User: The target is an ATP-binding protein from Amycolatopsis.

Target sequence: MGRTGTRHAYEFPSGSAPPLREVRAWLRDRLGGVGRGTVADTELLTTELVANAHEHADGVTELRVSLPSGRAVVRVEVDDRRPQLKPHRVVNRDPMSPHGRGLALVEAISTDWGVDTGAGIKTVWAEIPVL

Starting binder: MRRRLADMTEDELDFLAQRAIVELAKAFAATPDPLSSAEERHERARAAVREVLEESGFPEESPEGQRMMRRISDDFSFFIARYRERRRRRAQ

Expert: Every structure here, and every gain, loss or lack of change, is a computational estimate rather than a measurement.

User: The first round makes Glu12Met, Phe15His, Phe79Trp and Arg82Pro in the binder. Glu12 grazes the target's Ser16 and Ala17, and Phe15 sits against its Ala17, Pro18, Leu20, Ala51 and His54. Phe79 meets its Leu44 and Leu105, while Arg82 touches its Gly37 and pairs with its Asp41. Do these swaps weaken the interaction?

Expert: Yes, the predicted interaction is far weaker, with no reliable placement of the binder. Proline in a helix and a more polar ring at position 15 are both plausible causes. The starting design remains the reference, the best so far.

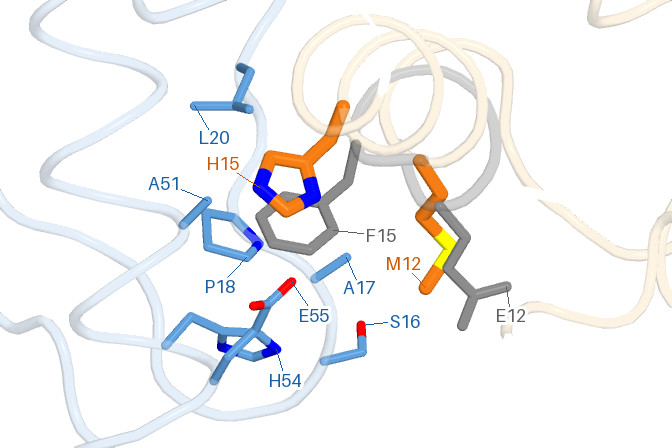
Phe15His and Glu12Met, overlaid on the earlier pose near target Ala17, Leu20 and His54, with old side chains gray, new ones orange and target residues blue. Dashes in these pictures mark polar contacts in a single prediction; only those that persist from model to model count as bonds in the text.

User: Next come Phe15Ile, at that same patch, and Ala27Arg, where alanine has no steady target contact. Do they reduce affinity?

Expert: Yes, they reduce predicted affinity, and the pose is uncertain. Isoleucine may cover the patch less well than a flat ring, though the arginine could also contribute.

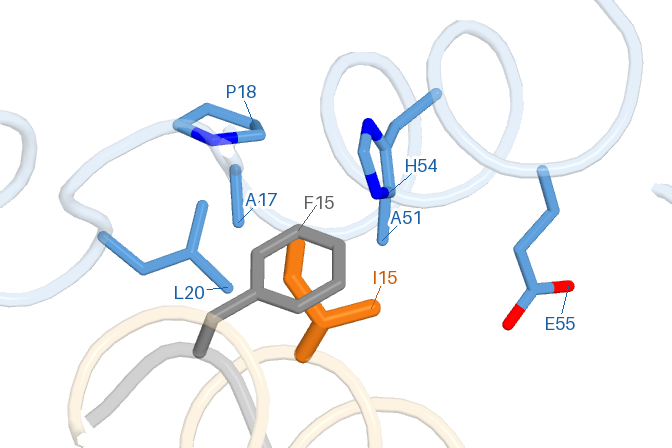
Phe15Ile with target Pro18, Leu20, Ala51 and His54.

User: Binder Glu10 forms a salt bridge with target Arg21. Does Glu10Arg weaken or strengthen the association?

Expert: It weakens it greatly in the prediction, leaving no dependable pose. The likely reason is that an attraction to target Arg21 becomes a repulsion.

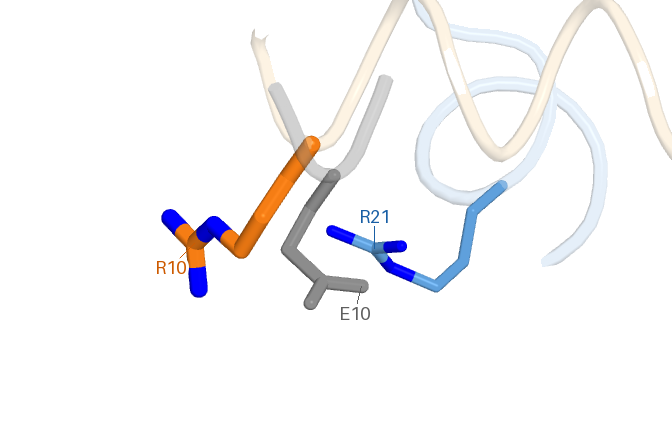
Glu10Arg with target Arg21.

User: Binder Glu23 pairs with target Arg101. Does Glu23Ser weaken the interaction?

Expert: No, the modelled interaction is essentially unaffected. Ser23 only brushes target Pro98, and small packing changes occur elsewhere. This salt bridge appears dispensable, but with no gain the swap is not kept.

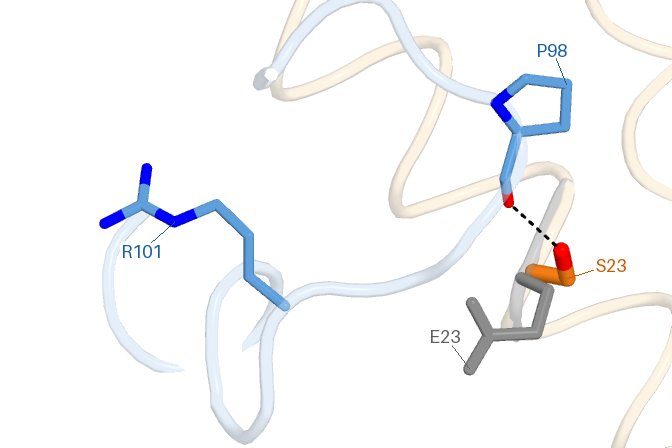
Glu23Ser with target Pro98 and Arg101.

User: What about Asp14Gln with Glu23Gln? Besides Glu23's pairing, this involves Asp14, which lies against target Arg21, hydrogen-bonds to its backbone and bridges to target Arg24. Does affinity fall?

Expert: Yes, predicted affinity falls sharply, and no convincing pose emerges. Since position 23 can give up its charge, suspicion rests on Asp14, whose short acidic side chain suits both a backbone NH and an arginine. It is not changed alone, however.

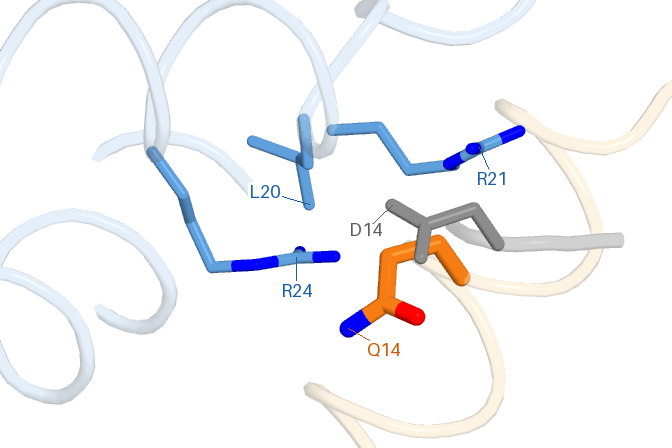
Asp14Gln, overlaid on the earlier pose, with target Leu20, Arg21 and Arg24.

User: Binder Gln18 rests on target Leu20 and Arg24, hydrogen-bonding to the latter, and binder Arg19 forms a salt bridge with target Glu55. Does the Gln18His, Arg19Val variant weaken or strengthen the association?

Expert: It is predicted to weaken it greatly, with the placement unresolved. Valine cannot pair with a glutamate and favors helices less, while histidine may fit poorly where a flexible chain lay.

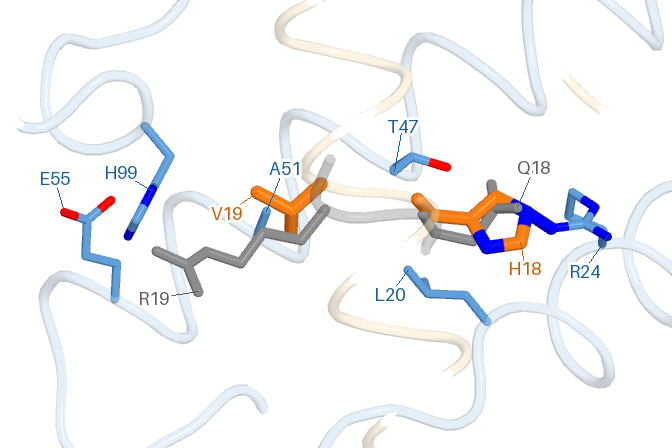
Gln18His and Arg19Val with target Leu20, Arg24 and Glu55.

User: Now take Glu10Asp, Gln18Met, Val22Leu and Lys26Gln. Glu10 and Gln18 have the partners just described, and Val22 sits on target Thr47 and Glu48. Lys26 pairs with target Glu48, touches its Arg101 and Ala104, and hydrogen-bonds to its Gly102 backbone. Is the interaction weakened?

Expert: Yes, the computed interaction is weaker and has no trustworthy pose. Aspartate may reach target Arg21 less easily, or leucine may crowd its site, but this round cannot convict any one swap.

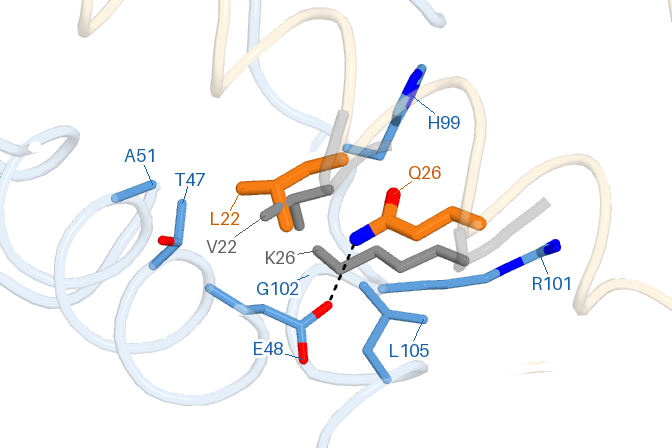
Lys26Gln and Val22Leu with target Thr47, Glu48, Arg101 and Gly102.

User: The next round combines Leu5Ala, Phe15Tyr, Ala48Ile and Phe58Ile. Leu5 and Phe58 have no lasting target contact, Ala48 skims target Arg101, and Phe15 occupies the patch around target Leu20. Do they reduce affinity?

Expert: No, they raise predicted affinity, and all four enter the new reference. Tyr15 keeps the ring's packing and adds a hydrogen bond to target Glu55. The other new residues make no steady target contact, so tyrosine is the likeliest contributor, although effects on the binder's fold are possible.

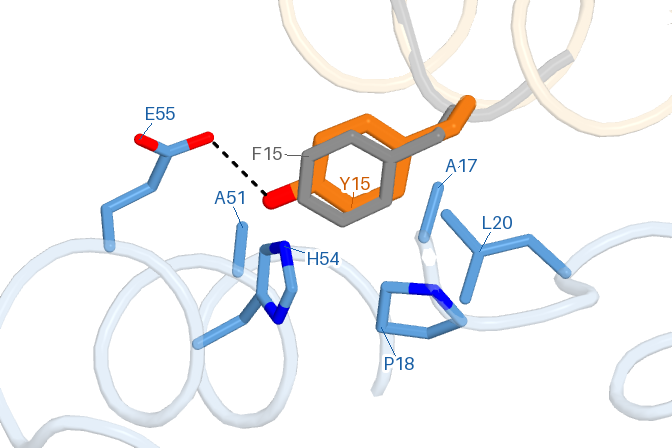
Phe15Tyr with target Leu20, Ala51, His54 and Glu55.

User: Consider Gln18Trp, Glu23Leu, Ala25Tyr and Ile48Tyr. In this reference, Gln18 lies on target Leu20 and Arg24, Ala25 touches target Leu105, and Glu23 and Ile48 have no steady partner. Is the association weaker or stronger?

Expert: Neither, by the prediction, so the reference stays. Trp18 meets the target's Arg24, Leu44 and Thr47 but leaves its Leu20. Tyr25 reaches its Leu44, Leu105 and Ile109, while Leu23 and Tyr48 touch its Met96. There seems to be room for bulk, yet the added packing brings no net benefit.

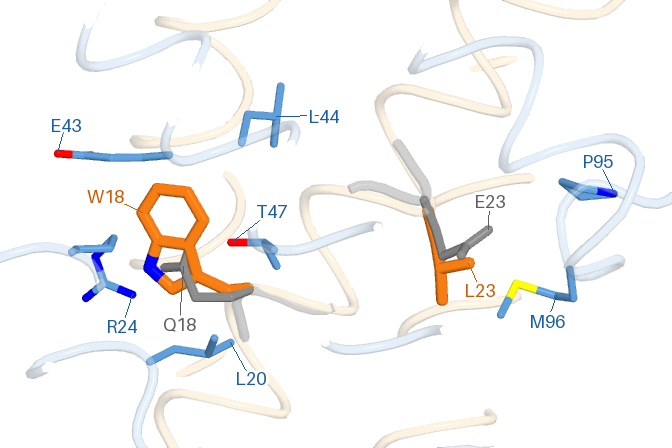
Gln18Trp and Glu23Leu with target Arg24, Leu44, Thr47 and Met96.

User: Next are Tyr15Arg, Glu55Asp, Arg82Asp and Arg90Trp. Tyr15 holds its patch, and the binder's own Glu55 has no steady target contact. Arg82 engages target Gly37 and Asp41, and Arg90 grazes target Ala108. Do these weaken the interaction?

Expert: Yes, the predicted interaction is much weaker, without a credible pose. Arginine puts charge on a largely nonpolar patch, and Asp82 would face another acid in target Asp41. Either could be responsible.

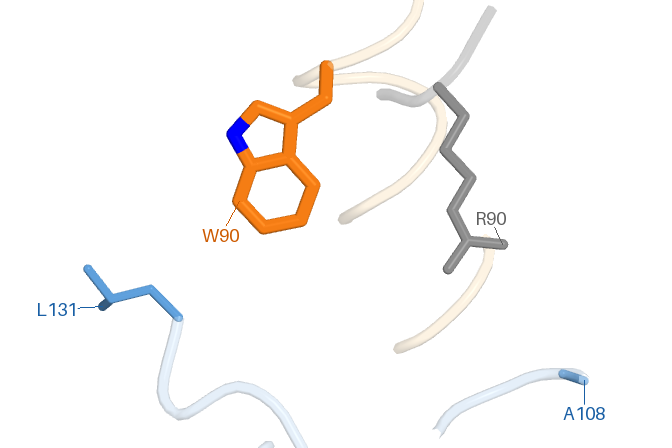
Arg90Trp, overlaid on the earlier pose, with target Ala108 and Leu131.

User: How about Glu12Thr, Asp14Ile, Lys26Met and Arg89Val? Glu12 and Arg89 lightly touch target Ala17 and Leu131, respectively. Asp14 holds target Arg21 and Arg24, and Lys26 contacts target Glu48, Arg101 and Gly102. Do they reduce affinity?

Expert: Yes, expected affinity drops steeply, and the pose cannot be pinned down. Isoleucine can make neither of Asp14's polar bonds. That fits the earlier loss involving this position, but again other swaps come with it.

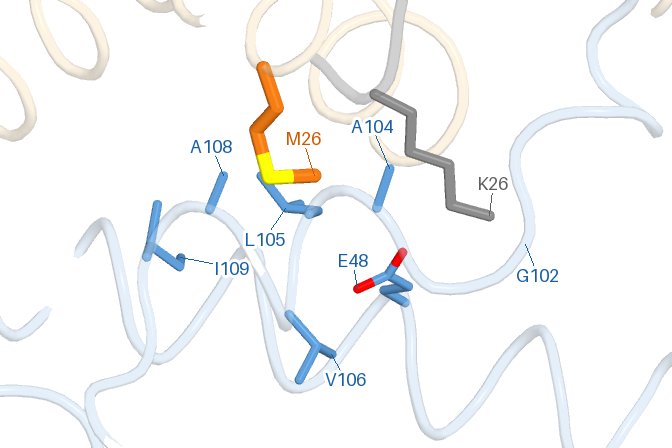
Lys26Met, overlaid on the earlier pose, with target Glu48, Gly102 and Leu105.

User: Binder Glu23 has no steady partner in this reference. Does Glu23Pro weaken or strengthen the association?

Expert: It weakens it greatly in the model, with no settled pose. Serine and leucine appear tolerated here, so the backbone is the probable problem. Proline lacks the amide hydrogen a helix needs and could distort the first helix, which carries much of the interface.

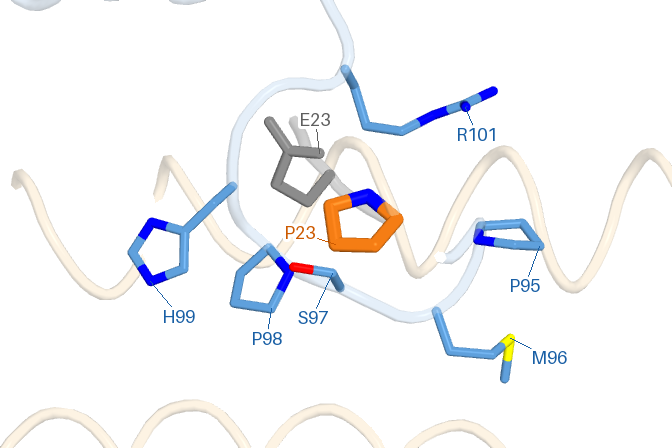
Glu23Pro with target Met96, Pro98 and Arg101.

User: Binder Val22 sits on target Thr47 and Glu48, and binder Ala25 on target Leu105. Do Val22Ile and Ala25Leu weaken the interaction?

Expert: No, the predicted interaction is about the same, and neither is kept. Both retain their partners, with Ile22 adding target Leu105 and Leu25 adding target Leu44. The smaller residues apparently serve this surface well enough.

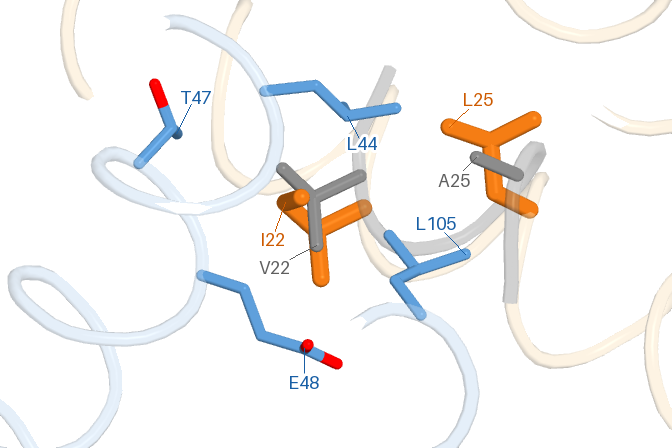
Val22Ile and Ala25Leu with target Leu44, Thr47, Glu48 and Leu105.

User: Binder Ala30 just reaches target Ala104. Does Ala30Glu reduce affinity?

Expert: No, it leaves computed affinity roughly as is, so the reference stands. Glu30 skims target Arg101 and Ala104 without forming a salt bridge, probably because it lies at the rim of the interface.

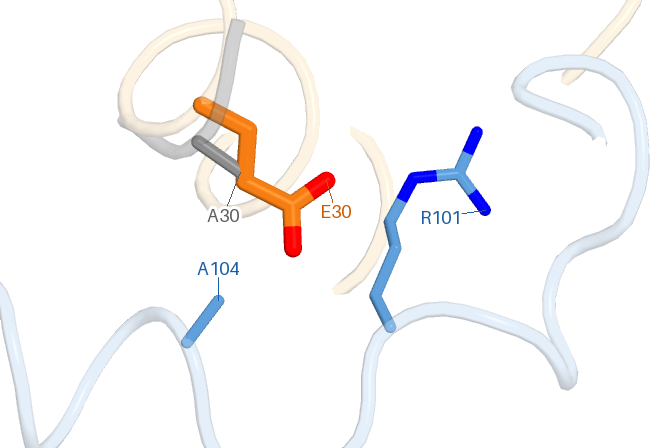
Ala30Glu with target Arg101 and Ala104.

User: Binder Gln18 rests on target Leu20 and Arg24. Does Gln18Met on its own weaken or strengthen the association?

Expert: It is predicted to strengthen it and becomes the reference. Met18 keeps those contacts and adds target Thr47. A flexible nonpolar chain seems to suit this spot, even though binder Arg82 loses its salt bridge to target Asp41 in this model. The earlier loss that included Gln18Met therefore probably came from its companions.

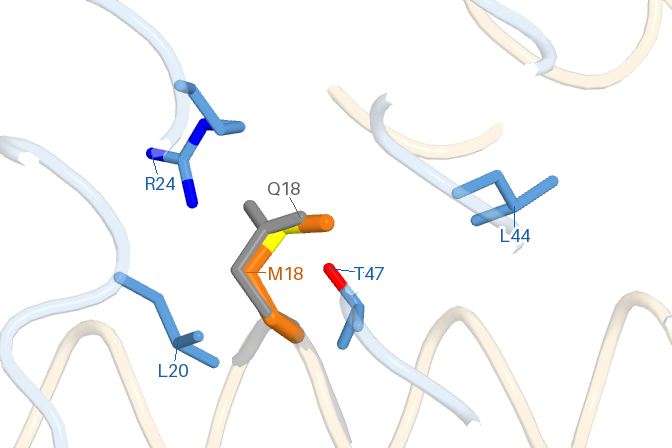
Gln18Met with target Leu20, Arg24, Leu44 and Thr47.

User: Now come Glu10Gln, Tyr15Phe, Lys26Phe and Tyr83Arg. Glu10 pairs with target Arg21, Tyr15 fills its patch and bonds to target Glu55, Lys26 binds target Glu48 and Gly102, and Tyr83 lies on target Ala108 and Ile109. Do they weaken the interaction?

Expert: Yes, the modelled interaction is far weaker, with no reliable pose. Phe15 docks well in the starting design, so it is unlikely to explain this alone. Neutralizing Glu10, adding a ring at 26 or placing charge against target Ile109 could each contribute.

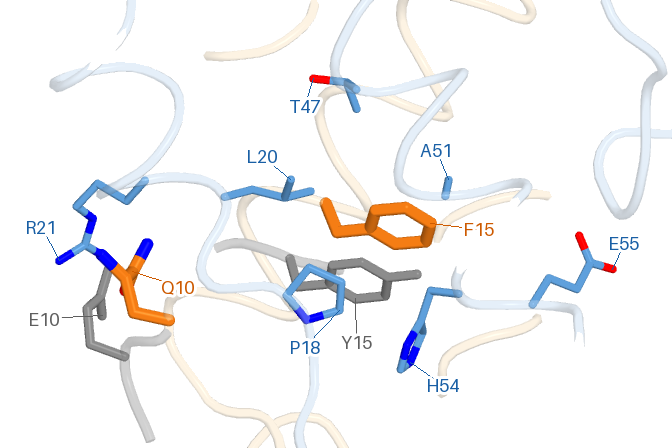
Tyr15Phe and Glu10Gln with target Leu20, Arg21, His54 and Glu55.

User: Binder Lys26 has its salt bridge to target Glu48 and its bond to the target's Gly102 backbone, while binder Ala29 grazes target Ala108. Do Lys26Thr and Ala29Thr reduce affinity?

Expert: No, they raise predicted affinity, and both join the reference. Thr26 only brushes target Glu48, Ala104 and Leu105, while Thr29 settles against target Ala108. Binder Phe79 gains target Leu105 and Ile109 and leaves its Ala40. Better nonpolar packing may explain the gain, though neither swap is isolated. Lysine's polar bonds evidently are not essential.

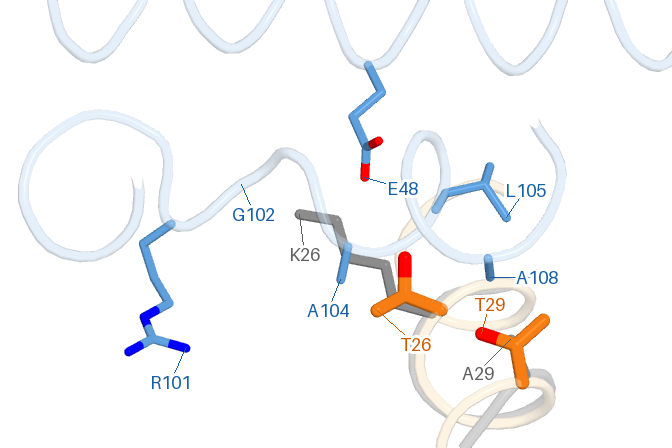
Lys26Thr and Ala29Thr with target Glu48, Ala104, Leu105 and Ala108.

User: Binder Ala27 has no steady target contact, and binder Arg71 sits near the like charge of target Arg24. Does the Ala27Asp, Arg71Phe variant weaken or strengthen the association?

Expert: It weakens it greatly in the prediction. Neither new residue steadily touches the target. Elsewhere, binder Asp11 loses a salt bridge to target Arg21, and packing shifts along the third helix. These changes do not clearly explain so large a loss, though aspartate in mid-helix might unsettle the binder's fold.

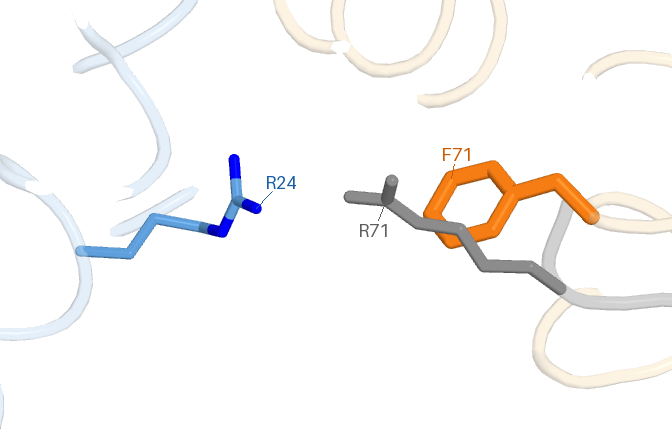
Arg71Phe with target Arg24.

User: Which design is best overall?

Expert: The reference reached with Lys26Thr and Ala29Thr, which also carries Leu5Ala, Phe15Tyr, Gln18Met, Ala48Ile and Phe58Ile. It is predicted to bind far better than the start, with a confidently modelled interface.

Final sequence: MRRRAADMTEDELDYLAMRAIVELATAFTATPDPLSSAEERHERARAIVREVLEESGIPEESPEGQRMMRRISDDFSFFIARYRERRRRRAQ

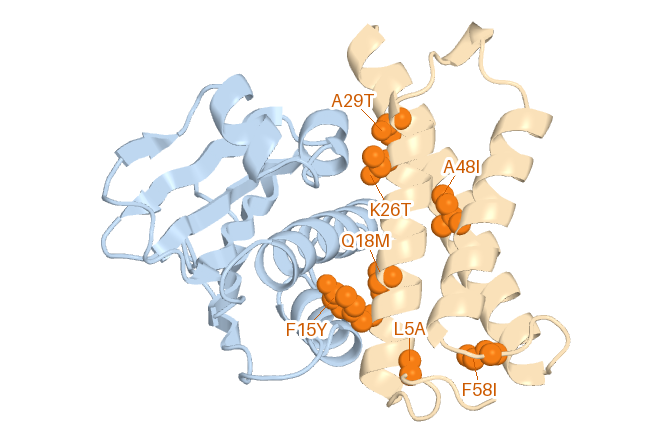
The whole final complex, with the target pale blue, the binder pale orange and side chains that differ from the start as orange spheres.

User: What does this target want from a binder?

Expert: On the binder's first helix, the predictions favor acids at 10, 11 and 14, facing target Arg21 and Arg24, and arginine at 19 for target Glu55. They favor an aromatic ring at 15, probably best as tyrosine, on the patch around target Leu20, with methionine beside it at 18. Small side chains suffice at 22 and 25, and threonines at 26 and 29 are favored as a pair.

On the third helix, the best model sets Phe78, Phe79 and Tyr83 against the target's Ala40, Leu44, Leu105 and Ile109, with Arg82 and Arg86 pairing with its Asp41. These preferences, like several on the first helix, rest on modelled contacts or combined swaps.

The clearest things to avoid are a positive charge at 10 and proline within the first helix. Replacing Asp14, Arg19 or Arg82, or removing the ring at 15, also looks risky. Extra bulk at 22 and 25, or an acid at 30, brings no predicted gain.